# Side-chain requirements of a minibinder against thioredoxin

The surface around the active site of thioredoxin poses a mixed chemical problem. Built largely from loops and adjoining helices, it sets hydrophobic side chains beside exposed backbone groups. A binder must cover the former without depriving the latter of hydrogen-bonding partners.

Thioredoxin target: MASELIKHTTDATFEADVLQSSKPVLVDYWAEWCGPCKMIAPILDEVATGYDGKLQIAKMNVDENRDIPAKFGIRGIPTLMLFKDGQLAATKVGAMSKAQLTAFIDQQLA

Starting minibinder, 89 residues: SKSAAELLDELSEEFAINEFEFYDRMEAAGPGGVSPRTRRRVAELFRQAVLVLLLMDALGNGEFSDDTILRAAQGVEREKDRLVRLIRQ

Here is the predicted structure of the unmutated complex.
């Protein structure tokens, strides 16, 4: 299932999951109360399958994790951040369509 | 003037920020710190945010004309502005 390809990262595991990953990592900051966050979840599942081997998708629940969202200045959710070689390469605040998300990722993987 | 796609992108970002801010304020205020009327307005704001995503999907699949989507997005924008103003009073 596509959900097996998505990593659920925490304040404690973010360093290993995201910053030390050998692959680029797309981090989705979300919360249970956020309607748009839940609506993009199927899109993230599709992208995880389509980019298997090229990109890791990680999700961080901002209600359960306070340190990393504060460190990266999360000011709205959903927020998507793409990390490449341990560095933040791109940020998008707000929900996106699948086409927009694909373009966002491809711009960074080129 | 803004295209439907441009307006929906802007609204998506604005809703993400507003929802995050207002949820934080409601949690910080604790039980009884935010009136029932304000809670209903925040809930309505959240519903408007979902409409933006539905309009983005409709735009992408060509279900409606761009002008129809633009008009709907402009309606969402007006309702967002009204709700945000009322919540901040």
């Amino acid at each position: 299932m596509a959900s097996e390809l998505i990593k659920h990262t925490t304040d404690a595991t973010f360093e290993a999951d995201v910053l030390q990953s050998s692959k680029p990592v797309l981090v989705d900051y979300w919360a249970e109360w956020c309607g748009p966050c839940k609506m993009i979840a199927p899109i993230l599942d599709e992208v995880a399958t389509g980019y298997d081997g090229k990109l890791q998708i990680a999700k961080m629940n901002v209600d359960e994790n306070r340190d990393i969202p504060a460190k990266f200045g999360i000011r709205g959710i959903p927020t998507l951040m793409l990390f490449k070689d341990g560095q933040l390469a791109a940020t998008k605040v707000g929900a996106m369509s699948k086409a927009q998300l694909t373009a966002f990722i491809d711009q960074q993987l080129a | 003037s803004k295209s439907a796609a441009e307006l929906l992108d802007e609204l998506s970002e604005e809703f993400a920020i507003n929802e995050f801010e207002f949820y934080d304020r409601m949690e910080a205020a604790g039980p009884g710190g935010v009136s029932p009327r304000t809670r209903r307005r925040v809930a309505e704001l959240f519903r408007q945010a979902v409409l933006v995503l539905l309009l983005m999907d409709a735009l992408g699949n060509g279900e409606f004309s761009d002008d129809t989507i633009l008009r709907a997005a402009q309606g969402v924008e007006r309702e967002k502005d009204r709700l945000v103003r009322l919540i901040r009073q």

Two binder helices form the starting interface. Helix 1 meets target Trp33, the loop from Ile74 to Ile77, Val93, Ala95 and Gln100, while helix 2 covers target Trp33, Gly35, Pro36 and Met39. All structures and changes in binding described here are computed, and none is confirmed by measurement. Every replacement is made in the binder, and each variant is built from and compared with the reference, the best design up to that point.

## 1. Alanine 16 to leucine

The alanine 16 to leucine variant is predicted to be a far worse binder than the reference. Binder Ala16, on helix 1, rests against target Gly76 and Ile77 and forms a backbone-to-backbone hydrogen bond with the latter. With leucine, no reliable bound arrangement emerges, perhaps because so close an approach leaves little room for a side chain.

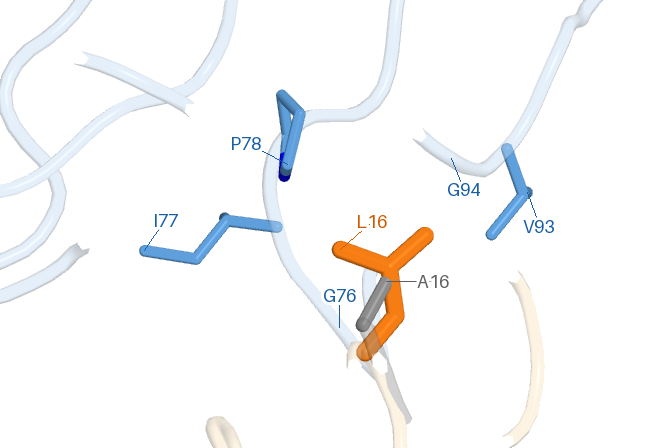
Alanine 16 (gray) to leucine (orange), with target Gly76, Ile77 and Pro78 in blue. These views use one predicted model apiece and draw its polar contacts as dashes; the text follows the consensus of the predictions, so the two can differ.

## 2. Valine 50 to arginine

Carrying valine 50 to arginine, the binder forms a predicted interaction that roughly matches that of the reference, so valine stays. On helix 2, valine touches target Gly35 and Met39, whereas arginine keeps only Met39. Its aliphatic stem may supply enough nonpolar surface to stand in for valine.

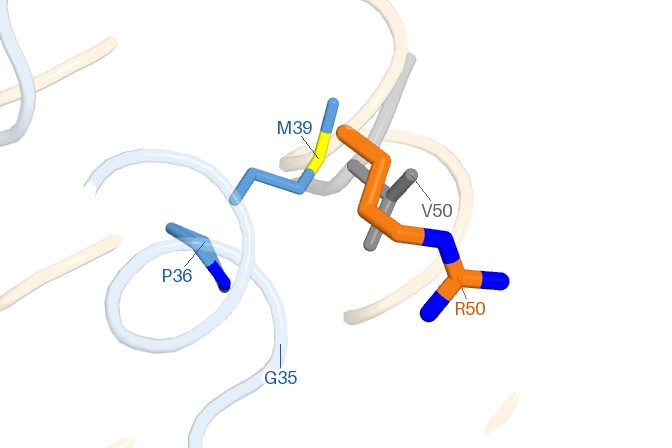
Valine 50 to arginine, with target Gly35, Pro36 and Met39.

## 3. Alanine 16 to glutamine

Modelling places alanine 16 to glutamine far below the reference. The close fit against target Gly76 and Ile77 gives way to an uncertain placement. Since polar glutamine fares like nonpolar leucine, size is the likelier cause.

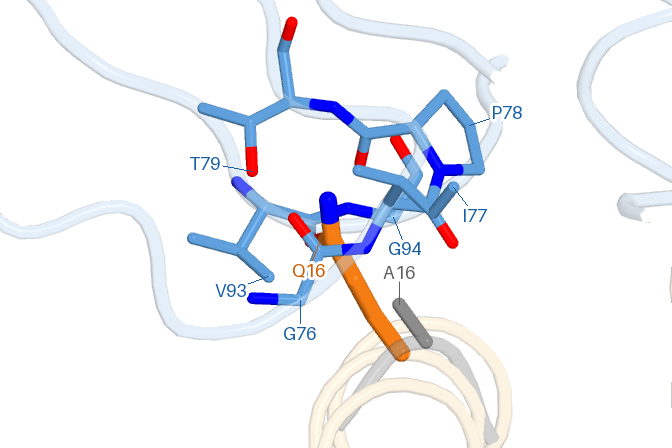
Alanine 16 to glutamine, laid onto the reference pose, with target Gly76, Ile77 and Thr79.

## 4. Isoleucine 17 to aspartate, phenylalanine 46 to methionine

The variant with isoleucine 17 to aspartate and phenylalanine 46 to methionine is expected to bind far worse than the reference. Originally, binder Ile17 lies against target Arg75 and binder Phe46 against target Trp33. The variant cannot be positioned reliably; lost nonpolar packing may contribute, but neither replacement is isolated.

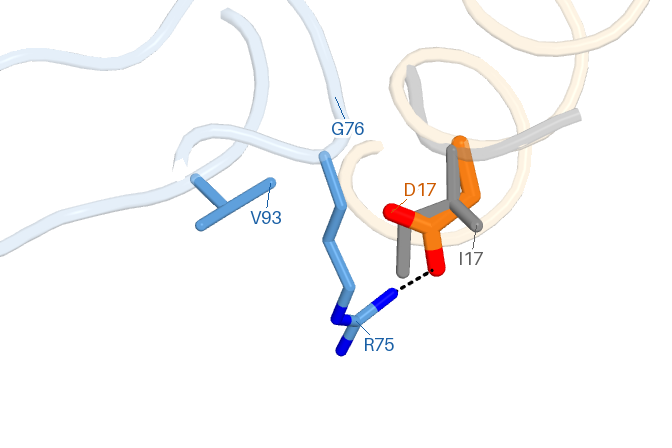
Isoleucine 17 to aspartate, with target Arg75, Gly76 and Val93.

## 5. Alanine 16 to isoleucine, phenylalanine 20 to asparagine

With alanine 16 to isoleucine and phenylalanine 20 to asparagine, the computed interaction is far weaker than that of the reference. Binder Phe20, on helix 1, spans target Trp33 and Ile74 through Ile77, a surface asparagine is unlikely to cover. No dependable complex results, although added bulk at position 16 could account for that alone.

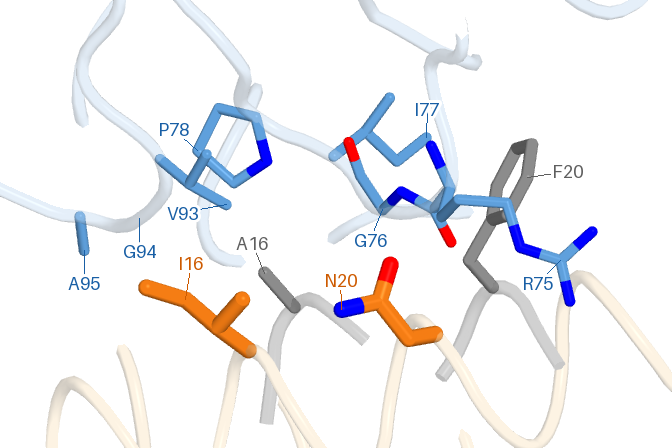
Phenylalanine 20 to asparagine and alanine 16 to isoleucine, with target Arg75, Gly76 and Ile77.

## 6. Tyrosine 23 to tryptophan, alanine 49 to isoleucine

Prediction ranks tyrosine 23 to tryptophan with alanine 49 to isoleucine far below the reference. Binder Tyr23 originally contacts target Trp33, and binder Ala49 contacts target Pro36. Either enlargement could crowd the interface, but the variant's geometry is too uncertain to tell.

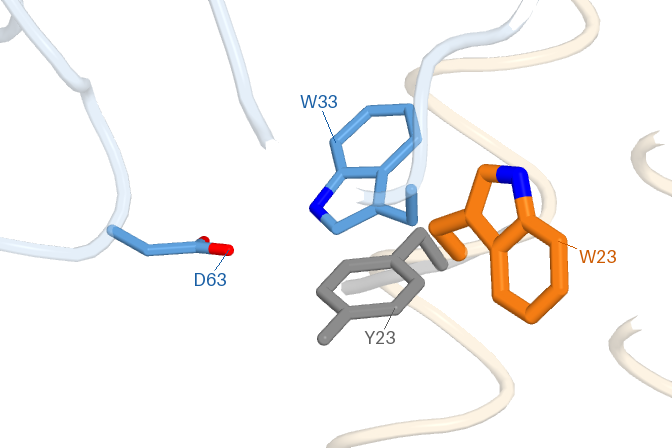
Tyrosine 23 to tryptophan, with target Trp33 and Asp63.

## 7. Serine 12 to valine

The serine 12 to valine variant looks, in the model, like a worse binder than the reference. Serine, on helix 1, hydrogen-bonds to the backbone of target Ala95, while valine simply rests against Gly94 and Ala95. The new packing apparently does not repay the lost bond.

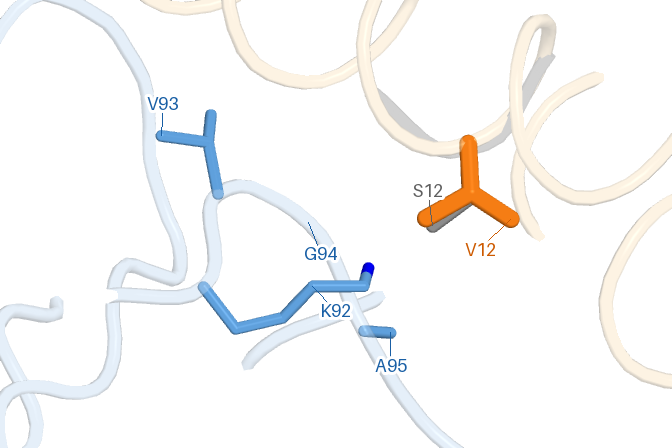
Serine 12 to valine, with target Val93, Gly94 and Ala95.

## 8. Serine 12 to tryptophan, alanine 49 to phenylalanine

Carrying serine 12 to tryptophan and alanine 49 to phenylalanine, the binder is predicted to interact far more weakly than the reference. Aromatic rings replace the small groups that meet target Ala95 and Pro36, and no convincing binding mode remains. Crowding at either site and loss of the serine hydroxyl are plausible causes.

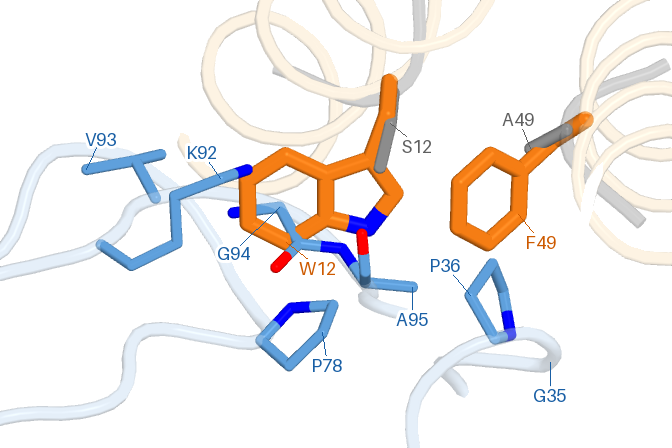
Serine 12 to tryptophan and alanine 49 to phenylalanine, laid onto the reference pose, with target Pro36 and Ala95.

## 9. Aspartate 9 to proline, glutamate 13 to leucine

Computation puts aspartate 9 to proline with glutamate 13 to leucine far below the reference. In the reference, binder Asp9 hydrogen-bonds to target Gln100, while binder Glu13 forms a salt bridge with target Arg75 and touches Val93. The variant has no well-defined placement, possibly because both carboxylates are lost or because proline distorts helix 1.

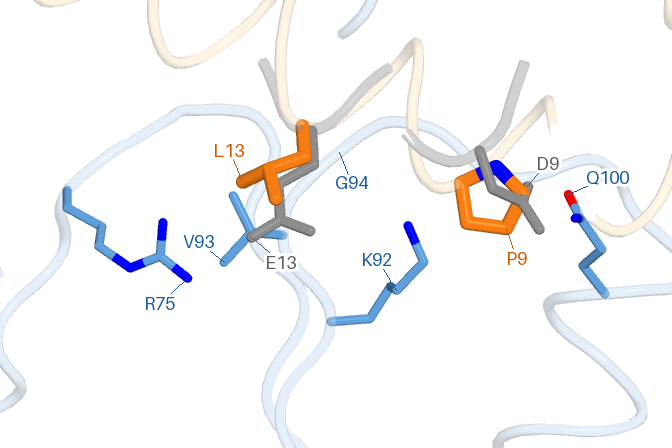
Glutamate 13 to leucine and aspartate 9 to proline, laid onto the reference pose, with target Arg75, Val93 and Gln100.

## 10. Phenylalanine 46 to asparagine

The phenylalanine 46 to asparagine variant is predicted to be a far better binder and becomes the reference. Where phenylalanine on helix 2 leans on target Trp33, asparagine hydrogen-bonds to the backbone of Trp33 and Gly35. A compact amide can both donate and accept hydrogen bonds, which probably suits this exposed main chain better than a ring does.

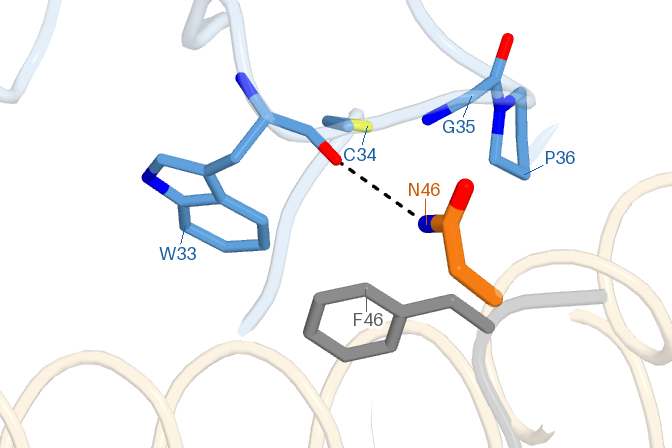
Phenylalanine 46 to asparagine, with target Trp33, Cys34 and Gly35.

## 11. Asparagine 46 to histidine

With asparagine 46 to histidine, the modelled interaction is far weaker than that of the new reference. Histidine touches target Cys34 and Gly35 but loses the backbone hydrogen bonds. Binder Ala49, Val50 and Leu54 also lose contact with target Pro36, Gly35 and Met39, respectively. The ring may displace helix 2, suggesting that polarity alone is insufficient here.

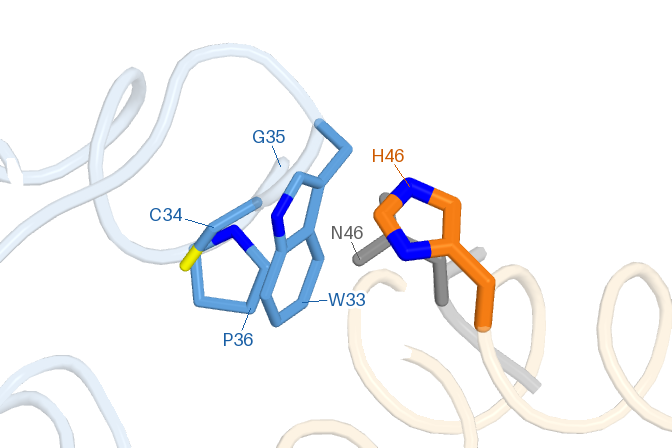
Asparagine 46 to histidine, with target Trp33, Cys34, Gly35 and Pro36.

## 12. Phenylalanine 20 to tyrosine, alanine 49 to glycine

Modelling places phenylalanine 20 to tyrosine with alanine 49 to glycine about level with the reference, and neither is retained. Tyrosine preserves the ring's contacts with target Trp33 and Ile74 through Ile77, while glycine only grazes target Pro36. Both appear tolerated, although opposing effects could cancel.

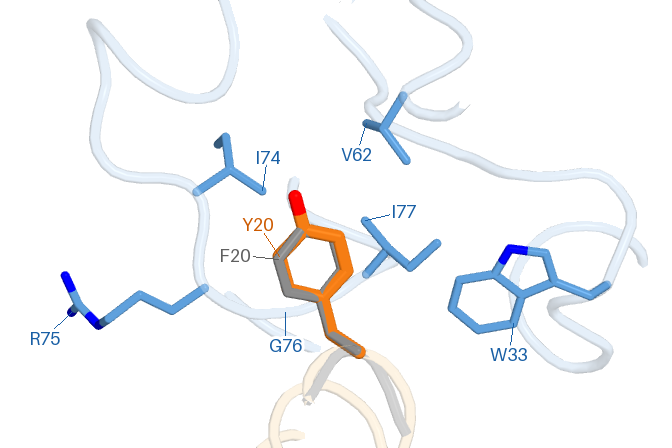
Phenylalanine 20 to tyrosine, with target Trp33 and Ile74 through Ile77.

## 13. Serine 12 to methionine, glutamate 13 to aspartate

The variant with serine 12 to methionine and glutamate 13 to aspartate is expected to bind far worse than the reference. Methionine trades the hydrogen bond to target Ala95 for packing against Pro36, Gly94 and Ala95. The shorter aspartate loses the salt bridge to target Arg75 and scarcely reaches Val93. Either change could explain the decline.

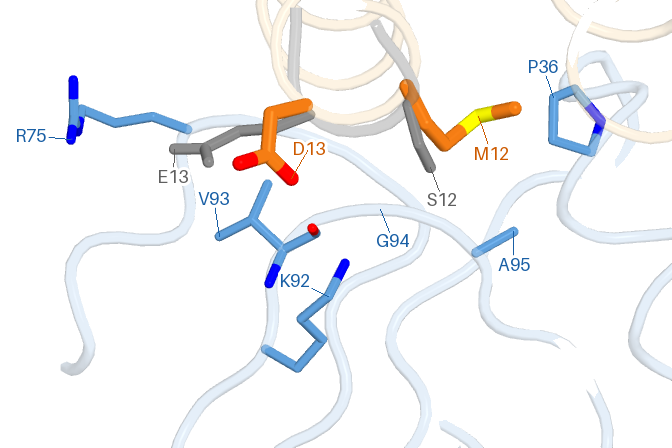
Serine 12 to methionine and glutamate 13 to aspartate, with target Pro36, Arg75, Val93 and Ala95.

## 14. Leucine 53 to phenylalanine, glycine 60 to glutamate

Carrying leucine 53 to phenylalanine and glycine 60 to glutamate, both on helix 2, the binder forms a stronger predicted interaction and becomes the reference. Leucine contacts target Met39 and Ala95, whereas phenylalanine covers the hydrophobic patch of Met39, Ile40 and Ile43. Glycine makes no persistent contact, but glutamate hydrogen-bonds to target Ser97 and the backbone of Ala99, against which it also rests. A carboxylate may suit the free backbone amides at the start of this target helix, though the gain cannot be assigned to either replacement.

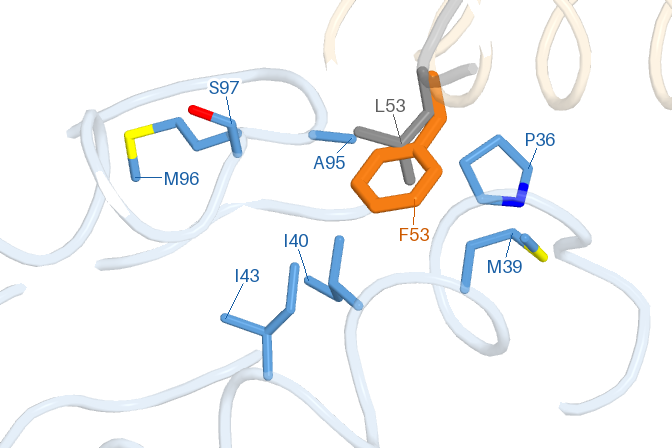
Leucine 53 to phenylalanine, with target Met39, Ile40 and Ile43.

## 15. Alanine 16 to leucine, glutamate 60 to arginine

Prediction ranks alanine 16 to leucine with glutamate 60 to arginine far below the reference. Arginine removes the carboxylate that engages target Ser97 and Ala99, and the bound geometry becomes uncertain. Leucine beside target Gly76 and Ile77 is already damaging alone in variant 1, so arginine's share is unknown.

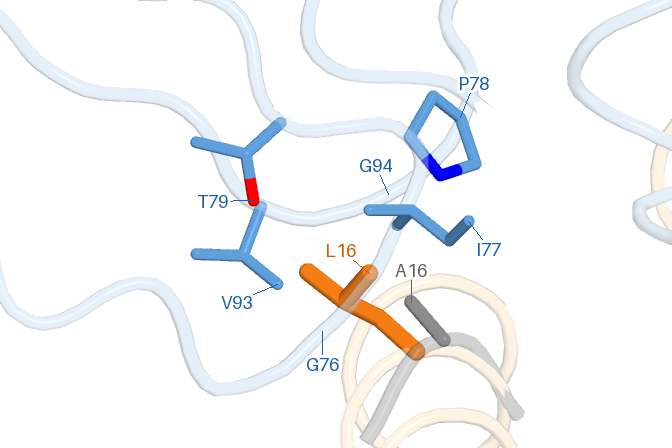
Alanine 16 to leucine, laid onto the reference pose, with target Gly76, Ile77 and Pro78.

## 16. Isoleucine 17 to valine

The isoleucine 17 to valine variant is predicted to bind about as well as the reference, which stays unchanged. Both side chains lie against target Arg75, so the extra carbon of isoleucine seems to add little.

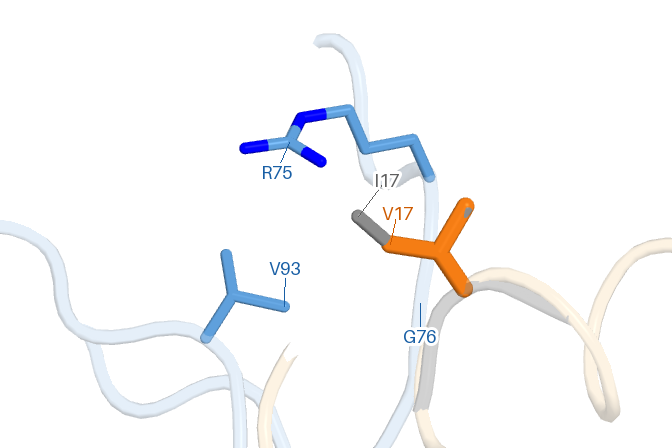
Isoleucine 17 to valine, with target Arg75, Gly76 and Val93.

## The best design and the preferences of the site

Variant 14 is the best overall and is predicted to bind far better than the start. It carries phenylalanine 46 to asparagine, leucine 53 to phenylalanine and glycine 60 to glutamate.

Final sequence: SKSAAELLDELSEEFAINEFEFYDRMEAAGPGGVSPRTRRRVAELNRQAVLVFLLMDALENGEFSDDTILRAAQGVEREKDRLVRLIRQ

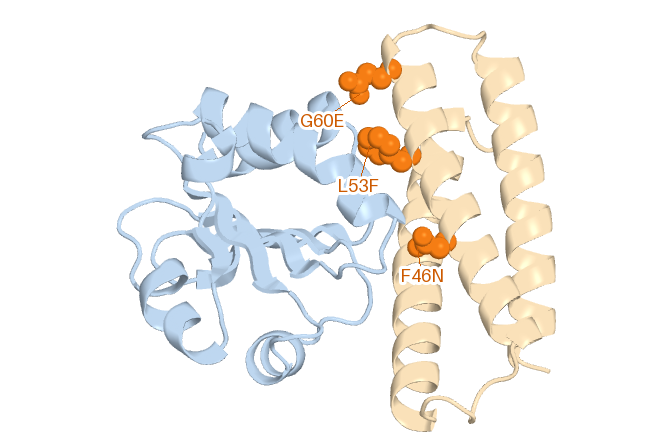
The final complex, with thioredoxin pale blue, the binder pale orange and side chains that differ from the start as orange spheres.

The predictions favor a binder that hydrogen-bonds to thioredoxin's exposed backbone and covers the nonpolar patches alongside it. On helix 1, this means serine at 12 for target Ala95, alanine at 16 for a close approach to target Ile77, and probably an aromatic ring at 20. Binder Asp9, Glu13 and Tyr23 are retained but never tested alone, and the Glu13 salt bridge is absent from the final model. On helix 2, the clearest preference is asparagine at 46 for the backbone of target Trp33 and Gly35, followed by phenylalanine at 53 and glutamate at 60 as a pair. Position 17 tolerates valine, and position 50 tolerates arginine.

The predictions disfavor side chains larger than alanine at 16, rings at 46 and nonpolar replacement of Ser12. Bulk at 49 may also be worth avoiding, although that evidence comes only from paired replacements.